The target is a tetratricopeptide repeat protein from an unclassified Mesorhizobium, possibly a single domain of a longer chain.

Target sequence: MTIGDYDGAIADYDKAIGLSPGVAKMRVDRGIVWMAKGDAKRAPADFDMAIQIDRNSPGGYFGRGLVQARAGDHDGAIANFNHAIKLYPNYADAYTFRGRSWEAKGNHKRAEADRKRALSLGAN

The site spans several helices and the chain's ends, mixing hydrophobic and charged side chains. The binder is a nanobody, numbered sequentially rather than by an antibody scheme.

Starting nanobody: QVQLVESGGGLVRTGGSLRLSCAASGSSLILFTVKWYRQAPGLQREWIATINLNGSTKYASSVEGRFTGSRENEETVYLYLNNLEPEDTAVYYCEVTLYRLRRSYWGQGTQVTVSS

Predicted complex (target, then binder):
Amino acid sequence: MTIGDYDGAIADYDKAIGLSPGVAKMRVDRGIVWMAKGDAKRAPADFDMAIQIDRNSPGGYFGRGLVQARAGDHDGAIANFNHAIKLYPNYADAYTFRGRSWEAKGNHKRAEADRKRALSLGAN
Amino acid sequence: QVQLVESGGGLVRTGGSLRLSCAASGSSLILFTVKWYRQAPGLQREWIATINLNGSTKYASSVEGRFTGSRENEETVYLYLNNLEPEDTAVYYCEVTLYRLRRSYWGQGTQVTVSS
């Protein structure tokens, strides 16, 4: 059995954040690790703090969208992915996950459009 | 802590098919790029497939056209092995890499044996 070292990654980010608490990117990255661990409280807290630190953080909105999609709130997720795309129009991963939320809502046409957009951006 | 488990291996005849699974216990794989590797006895581990976050796939030339990677749900990534040949006999491993963070995890592998 292979064991994931999420706790080591969290500890590293805890230390980095303690040294530089005003860096939104570190909150986004820690939030991604909390998402991977399935922590429904700490992930959104980190993404919300990233947005609070930098309101132009596409990663913060993307992360909030991921949290909402996992909770089944696909309307909220799409709104946050739209915001991330507005801030960074070539954000391939935001299109990928927006497409998954459209698929979950049964909108196959929009899901396919987003999939194609993500592929065109990631193929470069 | 998360355990990555490959499954779906077994003994099949030449021309047969198997479906391998890569799953993370207690977690989803939607934030992970998934790569498949195999290691035949006495050889080095060989990359055979990549399944990206956006659903795109890449394959080693030795398996292209016969193997297909798929994300069918949030918890599991599959590798479909078709038209198997004795040279496909190996232990198959998945490696998952967390989005943005270059942190990778490996499973213990699942044995595939192809008889003539």

All structures and outcomes here are computed, not measured. Each variant is compared with the parent sequence, the best design up to that point. Replacements are always in the nanobody.

## Variant 1: R103I

R103I leaves computed binding about the same. CDR3 Arg103 packs against target Ala9 and forms a salt bridge with Asp12, whereas isoleucine only grazes Ala9. The salt bridge seems dispensable, and the parent sequence stays.

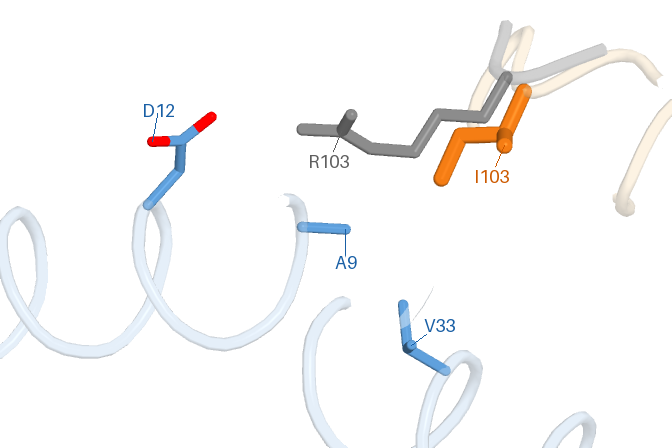
R103I beside target Ala9, Asp12 and Val33, with the old side chain gray, the new one orange and target residues blue. Each close-up shows one of several predicted models, with close polar atoms joined by dashes; only those that persist from model to model count as bonds in the text.

## Variant 2: L101P

L101P is predicted to impair binding and is dropped. CDR3 Leu101 rests against target Asp29 and Ile32; with proline, the complex cannot be placed reliably. Proline may reach too short a distance or constrain the loop's backbone.

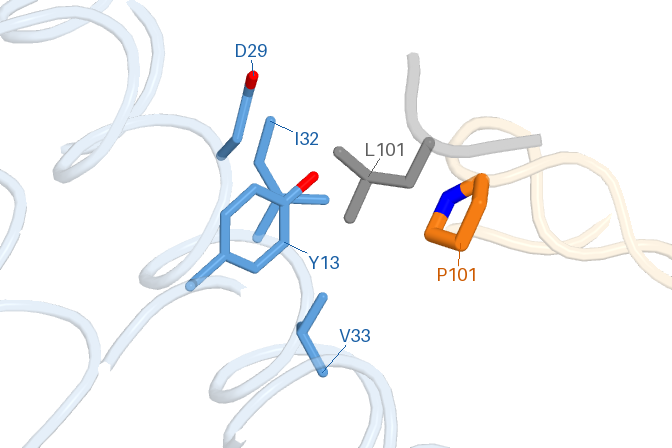
L101P with target Tyr13, Asp29, Ile32 and Val33.

## Variant 3: R100K

With R100K, predicted affinity holds level. Neither arginine nor lysine at this CDR3 position makes a lasting target contact, and the positive charge is conserved. Nanobody Asn54 picks up target Ala123, but the parent sequence is retained.

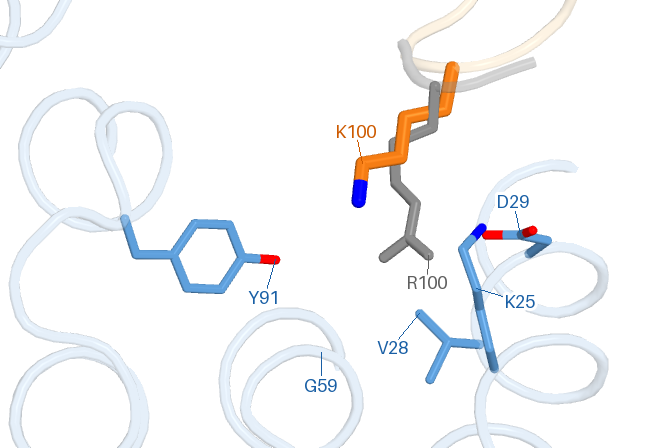
R100K with target Lys25, Val28, Asp29, Gly59 and Tyr91.

## Variant 4: N54D

N54D makes the modelled interaction weaker and is set aside. CDR2 Asn54 lies against target Thr96, while the aspartate variant has no dependable binding geometry. The side chains are similar in size, so the added charge or lost hydrogen-bond donor may be responsible.

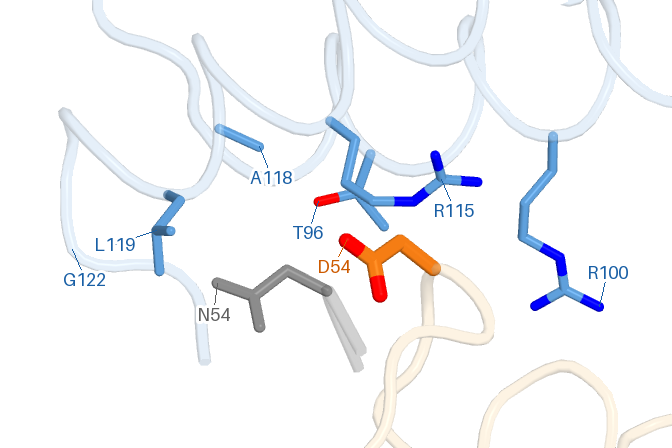
N54D with target Thr96, Arg100, Arg115, Ala118, Leu119 and Gly122.

## Variant 5: L31Y

With L31Y, computed binding goes up. In CDR1, tyrosine keeps leucine's target partners, Met35, Leu66 and Phe97, and its broad ring may cover this hydrophobic patch better.

The gain could also come from CDR2, where Asn52 and Leu53 now touch target Asn124, and Asn54 hydrogen-bonds to the Ala123 backbone. Nanobody Gln1 and Ile30 lose target Ile3 and Phe97, respectively. This variant becomes the parent sequence.

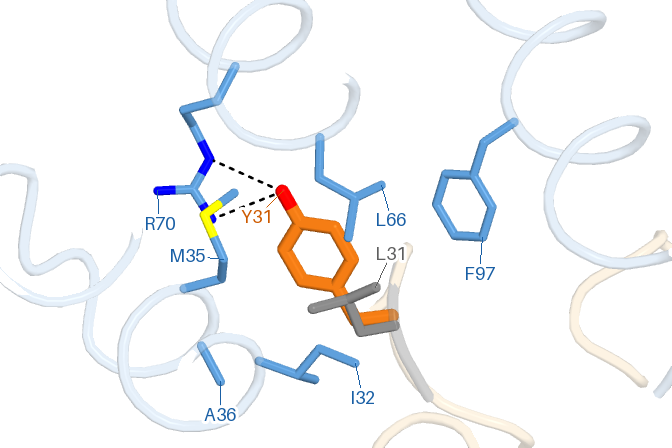
L31Y with target Ile32, Met35, Ala36, Leu66, Arg70 and Phe97.

## Variant 6: R100Y

Predicted affinity falls sharply with R100Y. In the current parent sequence, nanobody Arg100 forms a salt bridge with target Asp93. Tyrosine cannot replace that charge, and no reliable complex emerges. Given the earlier tolerance of lysine, a flexible, positive side chain seems to suit this position, and arginine stays.

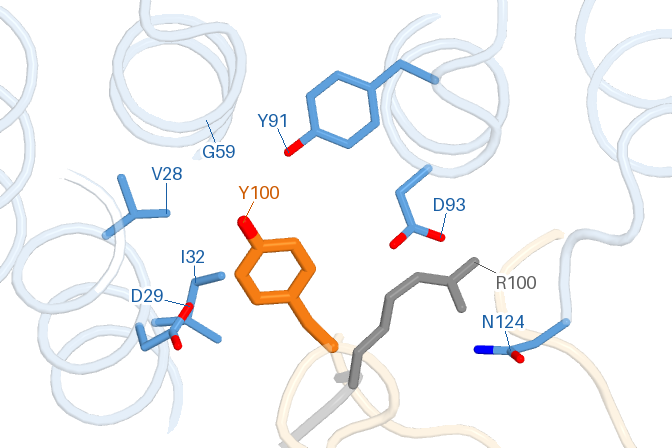
R100Y with target Val28, Asp29, Ile32, Gly59, Tyr91, Asp93 and Asn124.

## Variant 7: L53H

L53H makes the modelled interaction much weaker and is discarded. CDR2 Leu53 packs against target Asn124, and its backbone hydrogen-bonds to target Arg100. With histidine the binding geometry is uncertain, perhaps because a rigid ring fits poorly here.

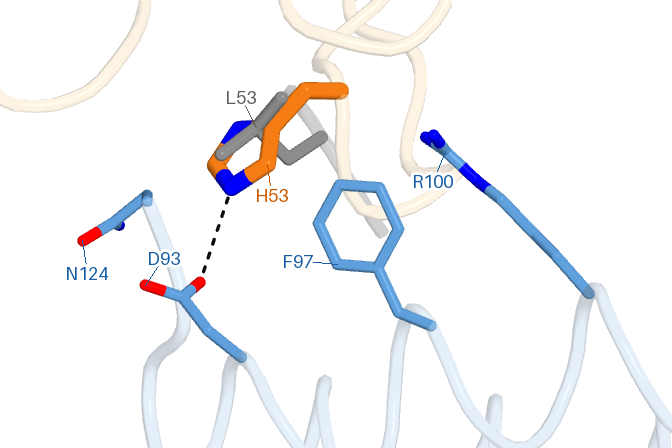
L53H with target Asp93, Phe97, Arg100 and Asn124.

## Variant 8: L53F

With L53F, computed binding goes down steeply, so leucine remains. Phenylalanine preserves hydrophobicity, yet yields no trustworthy model in which to check leucine's contacts with target Arg100 and Asn124. Together with histidine, this points to ring shape more than polarity.

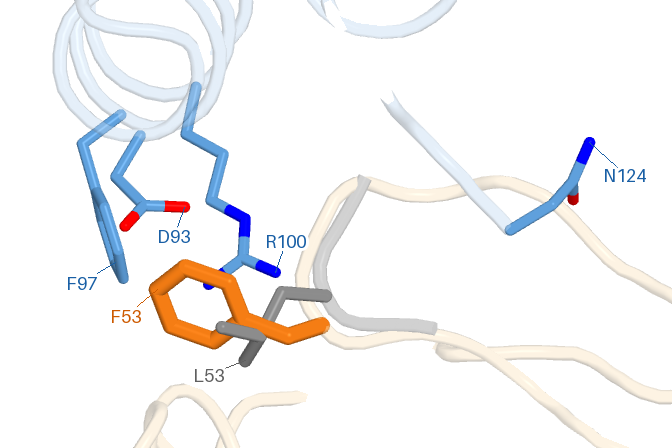
L53F with target Asp93, Phe97, Arg100 and Asn124.

## Variant 9: Y31D

Y31D is predicted to impair binding severely and is rejected. Nanobody Tyr31 covers target Met35, Leu66 and Phe97, whereas aspartate leaves the complex poorly defined. A short, charged side chain probably pays to shed water while offering little of the nonpolar surface that leucine and tyrosine supply.

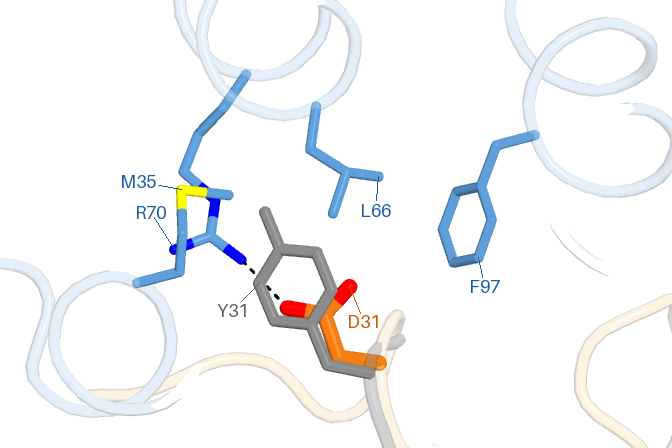
Y31D with target Met35, Leu66, Arg70 and Phe97.

## Variant 10: L53R

L53R makes the modelled interaction stronger. Leucine's contacts with target Arg100 and Asn124 give way to a salt bridge with Asp93. Arginine's flexible chain plausibly fits where rings do not, while delivering a complementary charge.

Nanobody Ile30 trades a backbone hydrogen bond to target Arg100 for packing against it and Phe97, and Asn52 meets target Ala123. Hydrogen bonds from nanobody Asn54 to Ala123 and Tyr99 to Asp93 disappear. The new parent sequence carries L31Y and L53R.

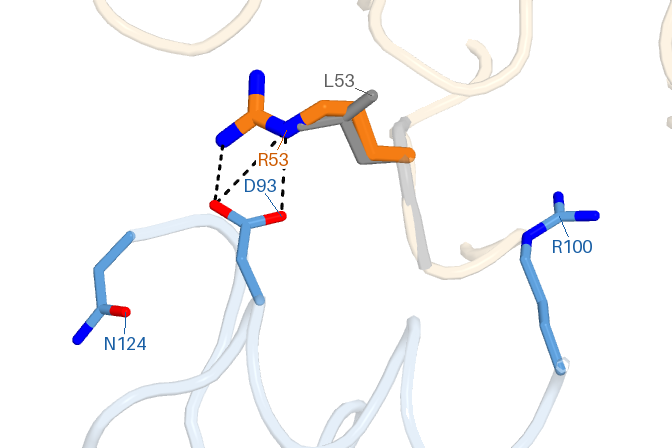
L53R with target Asp93, Arg100 and Asn124.

## Variant 11: Y105F

Y105F has little effect on predicted affinity and is not adopted. At this CDR3 position, both rings lie against target Gly4, Asp5 and Tyr6, suggesting that the hydroxyl adds little.

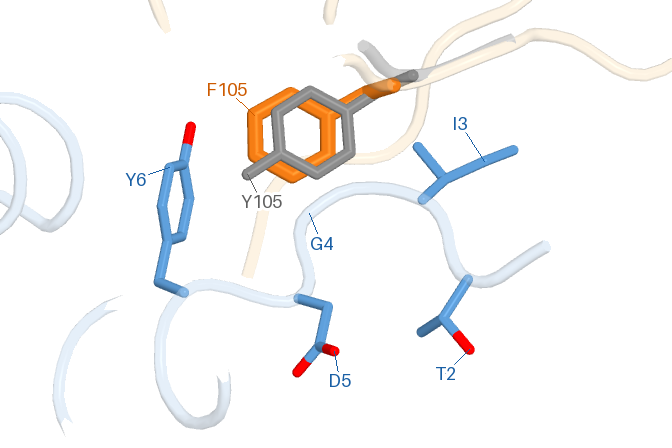
Y105F with target Thr2, Ile3, Gly4, Asp5 and Tyr6.

## Variant 12: Y105D

Under Y105D, the modelled interaction is essentially unchanged. Aspartate gives up the ring's packing on target Gly4, Asp5 and Tyr6, instead touching Ile3 and hydrogen-bonding to the Gly4 backbone. This N-terminal stretch appears to accept quite different chemistry. The parent sequence keeps tyrosine.

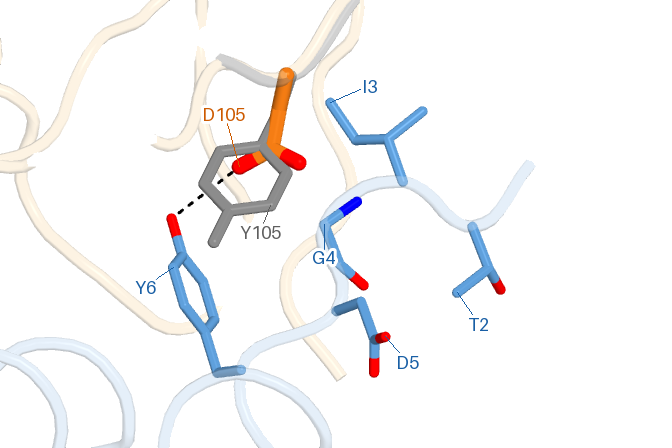
Y105D with target Thr2, Ile3, Gly4, Asp5 and Tyr6.

## Variant 13: I30Y

I30Y sends computed binding far down and is not kept. CDR1 Ile30 sits against target Phe97 and Arg100, but the tyrosine variant cannot be positioned with confidence. There may be less room for a ring here than at neighbouring position 31.

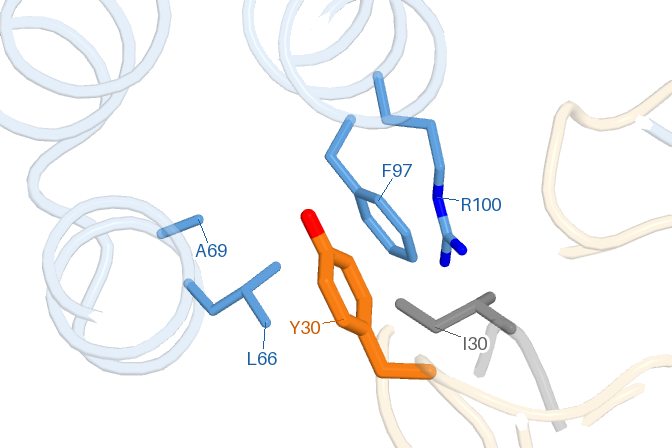
I30Y with target Leu66, Ala69, Phe97 and Arg100.

## Variant 14: S56A

After S56A, predicted affinity is much as before. Serine and alanine at this CDR2 position both merely brush target Leu119, so the hydroxyl seems unimportant. Nanobody Asn52 loses target Ala123 without evident cost, and the parent sequence stands.

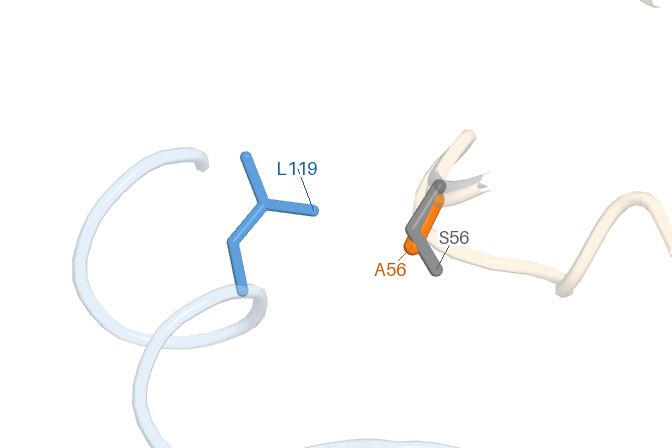
S56A with target Leu119.

## Variant 15: R103N

R103N makes no appreciable difference to computed binding. Like isoleucine, asparagine loses the salt bridge to target Asp12 and only skims Ala9. Tolerance of both polar and nonpolar replacements suggests that CDR3 Arg103 contributes little, though it remains in the parent sequence.

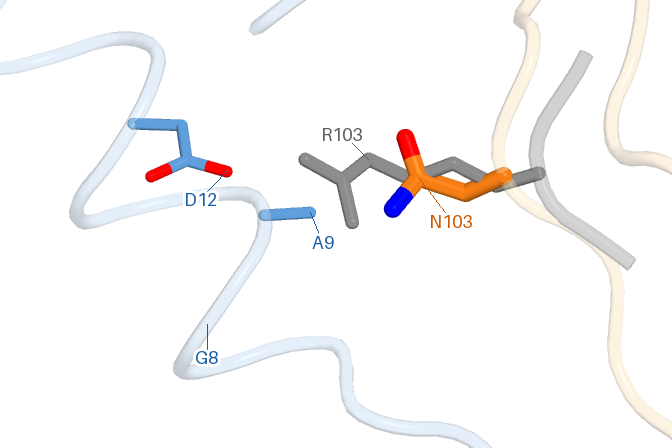
R103N with target Gly8, Ala9 and Asp12.

## Variant 16: Y99L

Y99L is predicted to improve binding. CDR3 Tyr99 packs against target Ile32, Phe62 and Asp93 and hydrogen-bonds to Tyr91. Leucine keeps Ile32 and Phe62 and exchanges the others for Phe97, so a compact nonpolar side chain may suit this pocket better.

The gain comes although nanobody Ser27 loses its hydrogen bond to the target's Ala36 backbone and Tyr31 leaves target Leu66. Y99L joins the parent sequence.

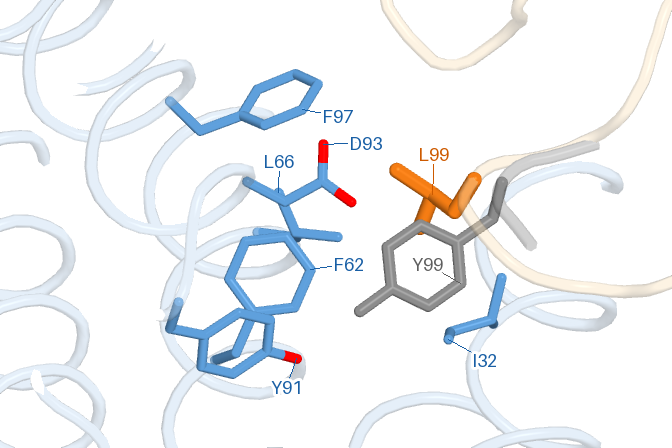
Y99L with target Ile32, Phe62, Leu66, Tyr91, Asp93 and Phe97.

## Variant 17: L98Y

With L98Y, predicted affinity falls a long way. CDR3 Leu98 nestles against target Ile32, Val33 and Ala36; tyrosine keeps Val33 but otherwise meets Tyr6 and Ala9. Nanobody Leu99, Leu101 and Tyr105 lose target Phe62, Asp29 and Tyr6, respectively. The larger ring appears to unseat the loop, and leucine is retained.

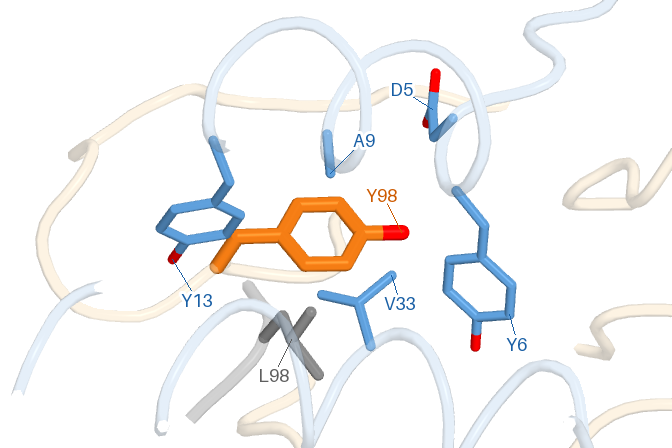
L98Y, with the old binder laid onto the new pose, beside target Asp5, Tyr6, Ala9, Tyr13 and Val33.

## What the predictions favor

The best design combines L31Y, L53R and Y99L. Its interface is confidently modelled, and its computed binding is far stronger than that of the starting nanobody.

Final nanobody: QVQLVESGGGLVRTGGSLRLSCAASGSSLIYFTVKWYRQAPGLQREWIATINRNGSTKYASSVEGRFTGSRENEETVYLYLNNLEPEDTAVYYCEVTLLRLRRSYWGQGTQVTVSS

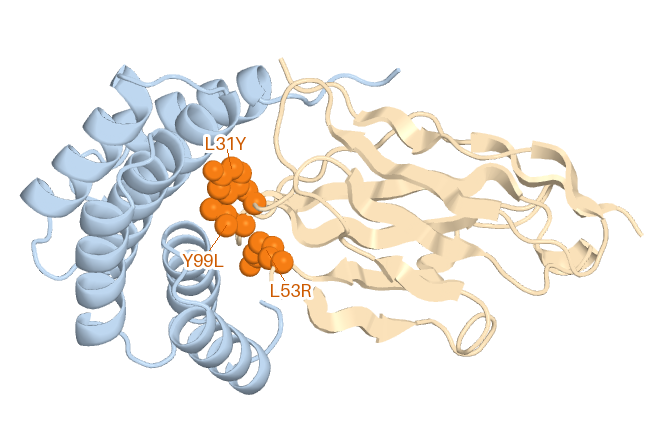
The whole final complex, with the target pale blue, the binder pale orange and side chains that differ from the start as orange spheres.

The predictions favor close hydrophobic packing on target Ile32, Val33, Met35, Ala36, Phe62 and Phe97. The nanobody supplies it through leucines at 98 and 99, tyrosine at 31 and isoleucine at 30, with Leu101 alongside. Near target Asp93 they favor flexible, positive side chains: arginine at nanobody position 53, and arginine or lysine over tyrosine at 100. Neutral Asn54 is preferred to aspartate in CDR2.

Nanobody positions 56, 103 and 105 accept the replacements tried without a predicted gain. The changes to avoid, on these predictions, are aromatic rings at 30, 53, 98 and 100, aspartate at 31 and 54, and proline at 101.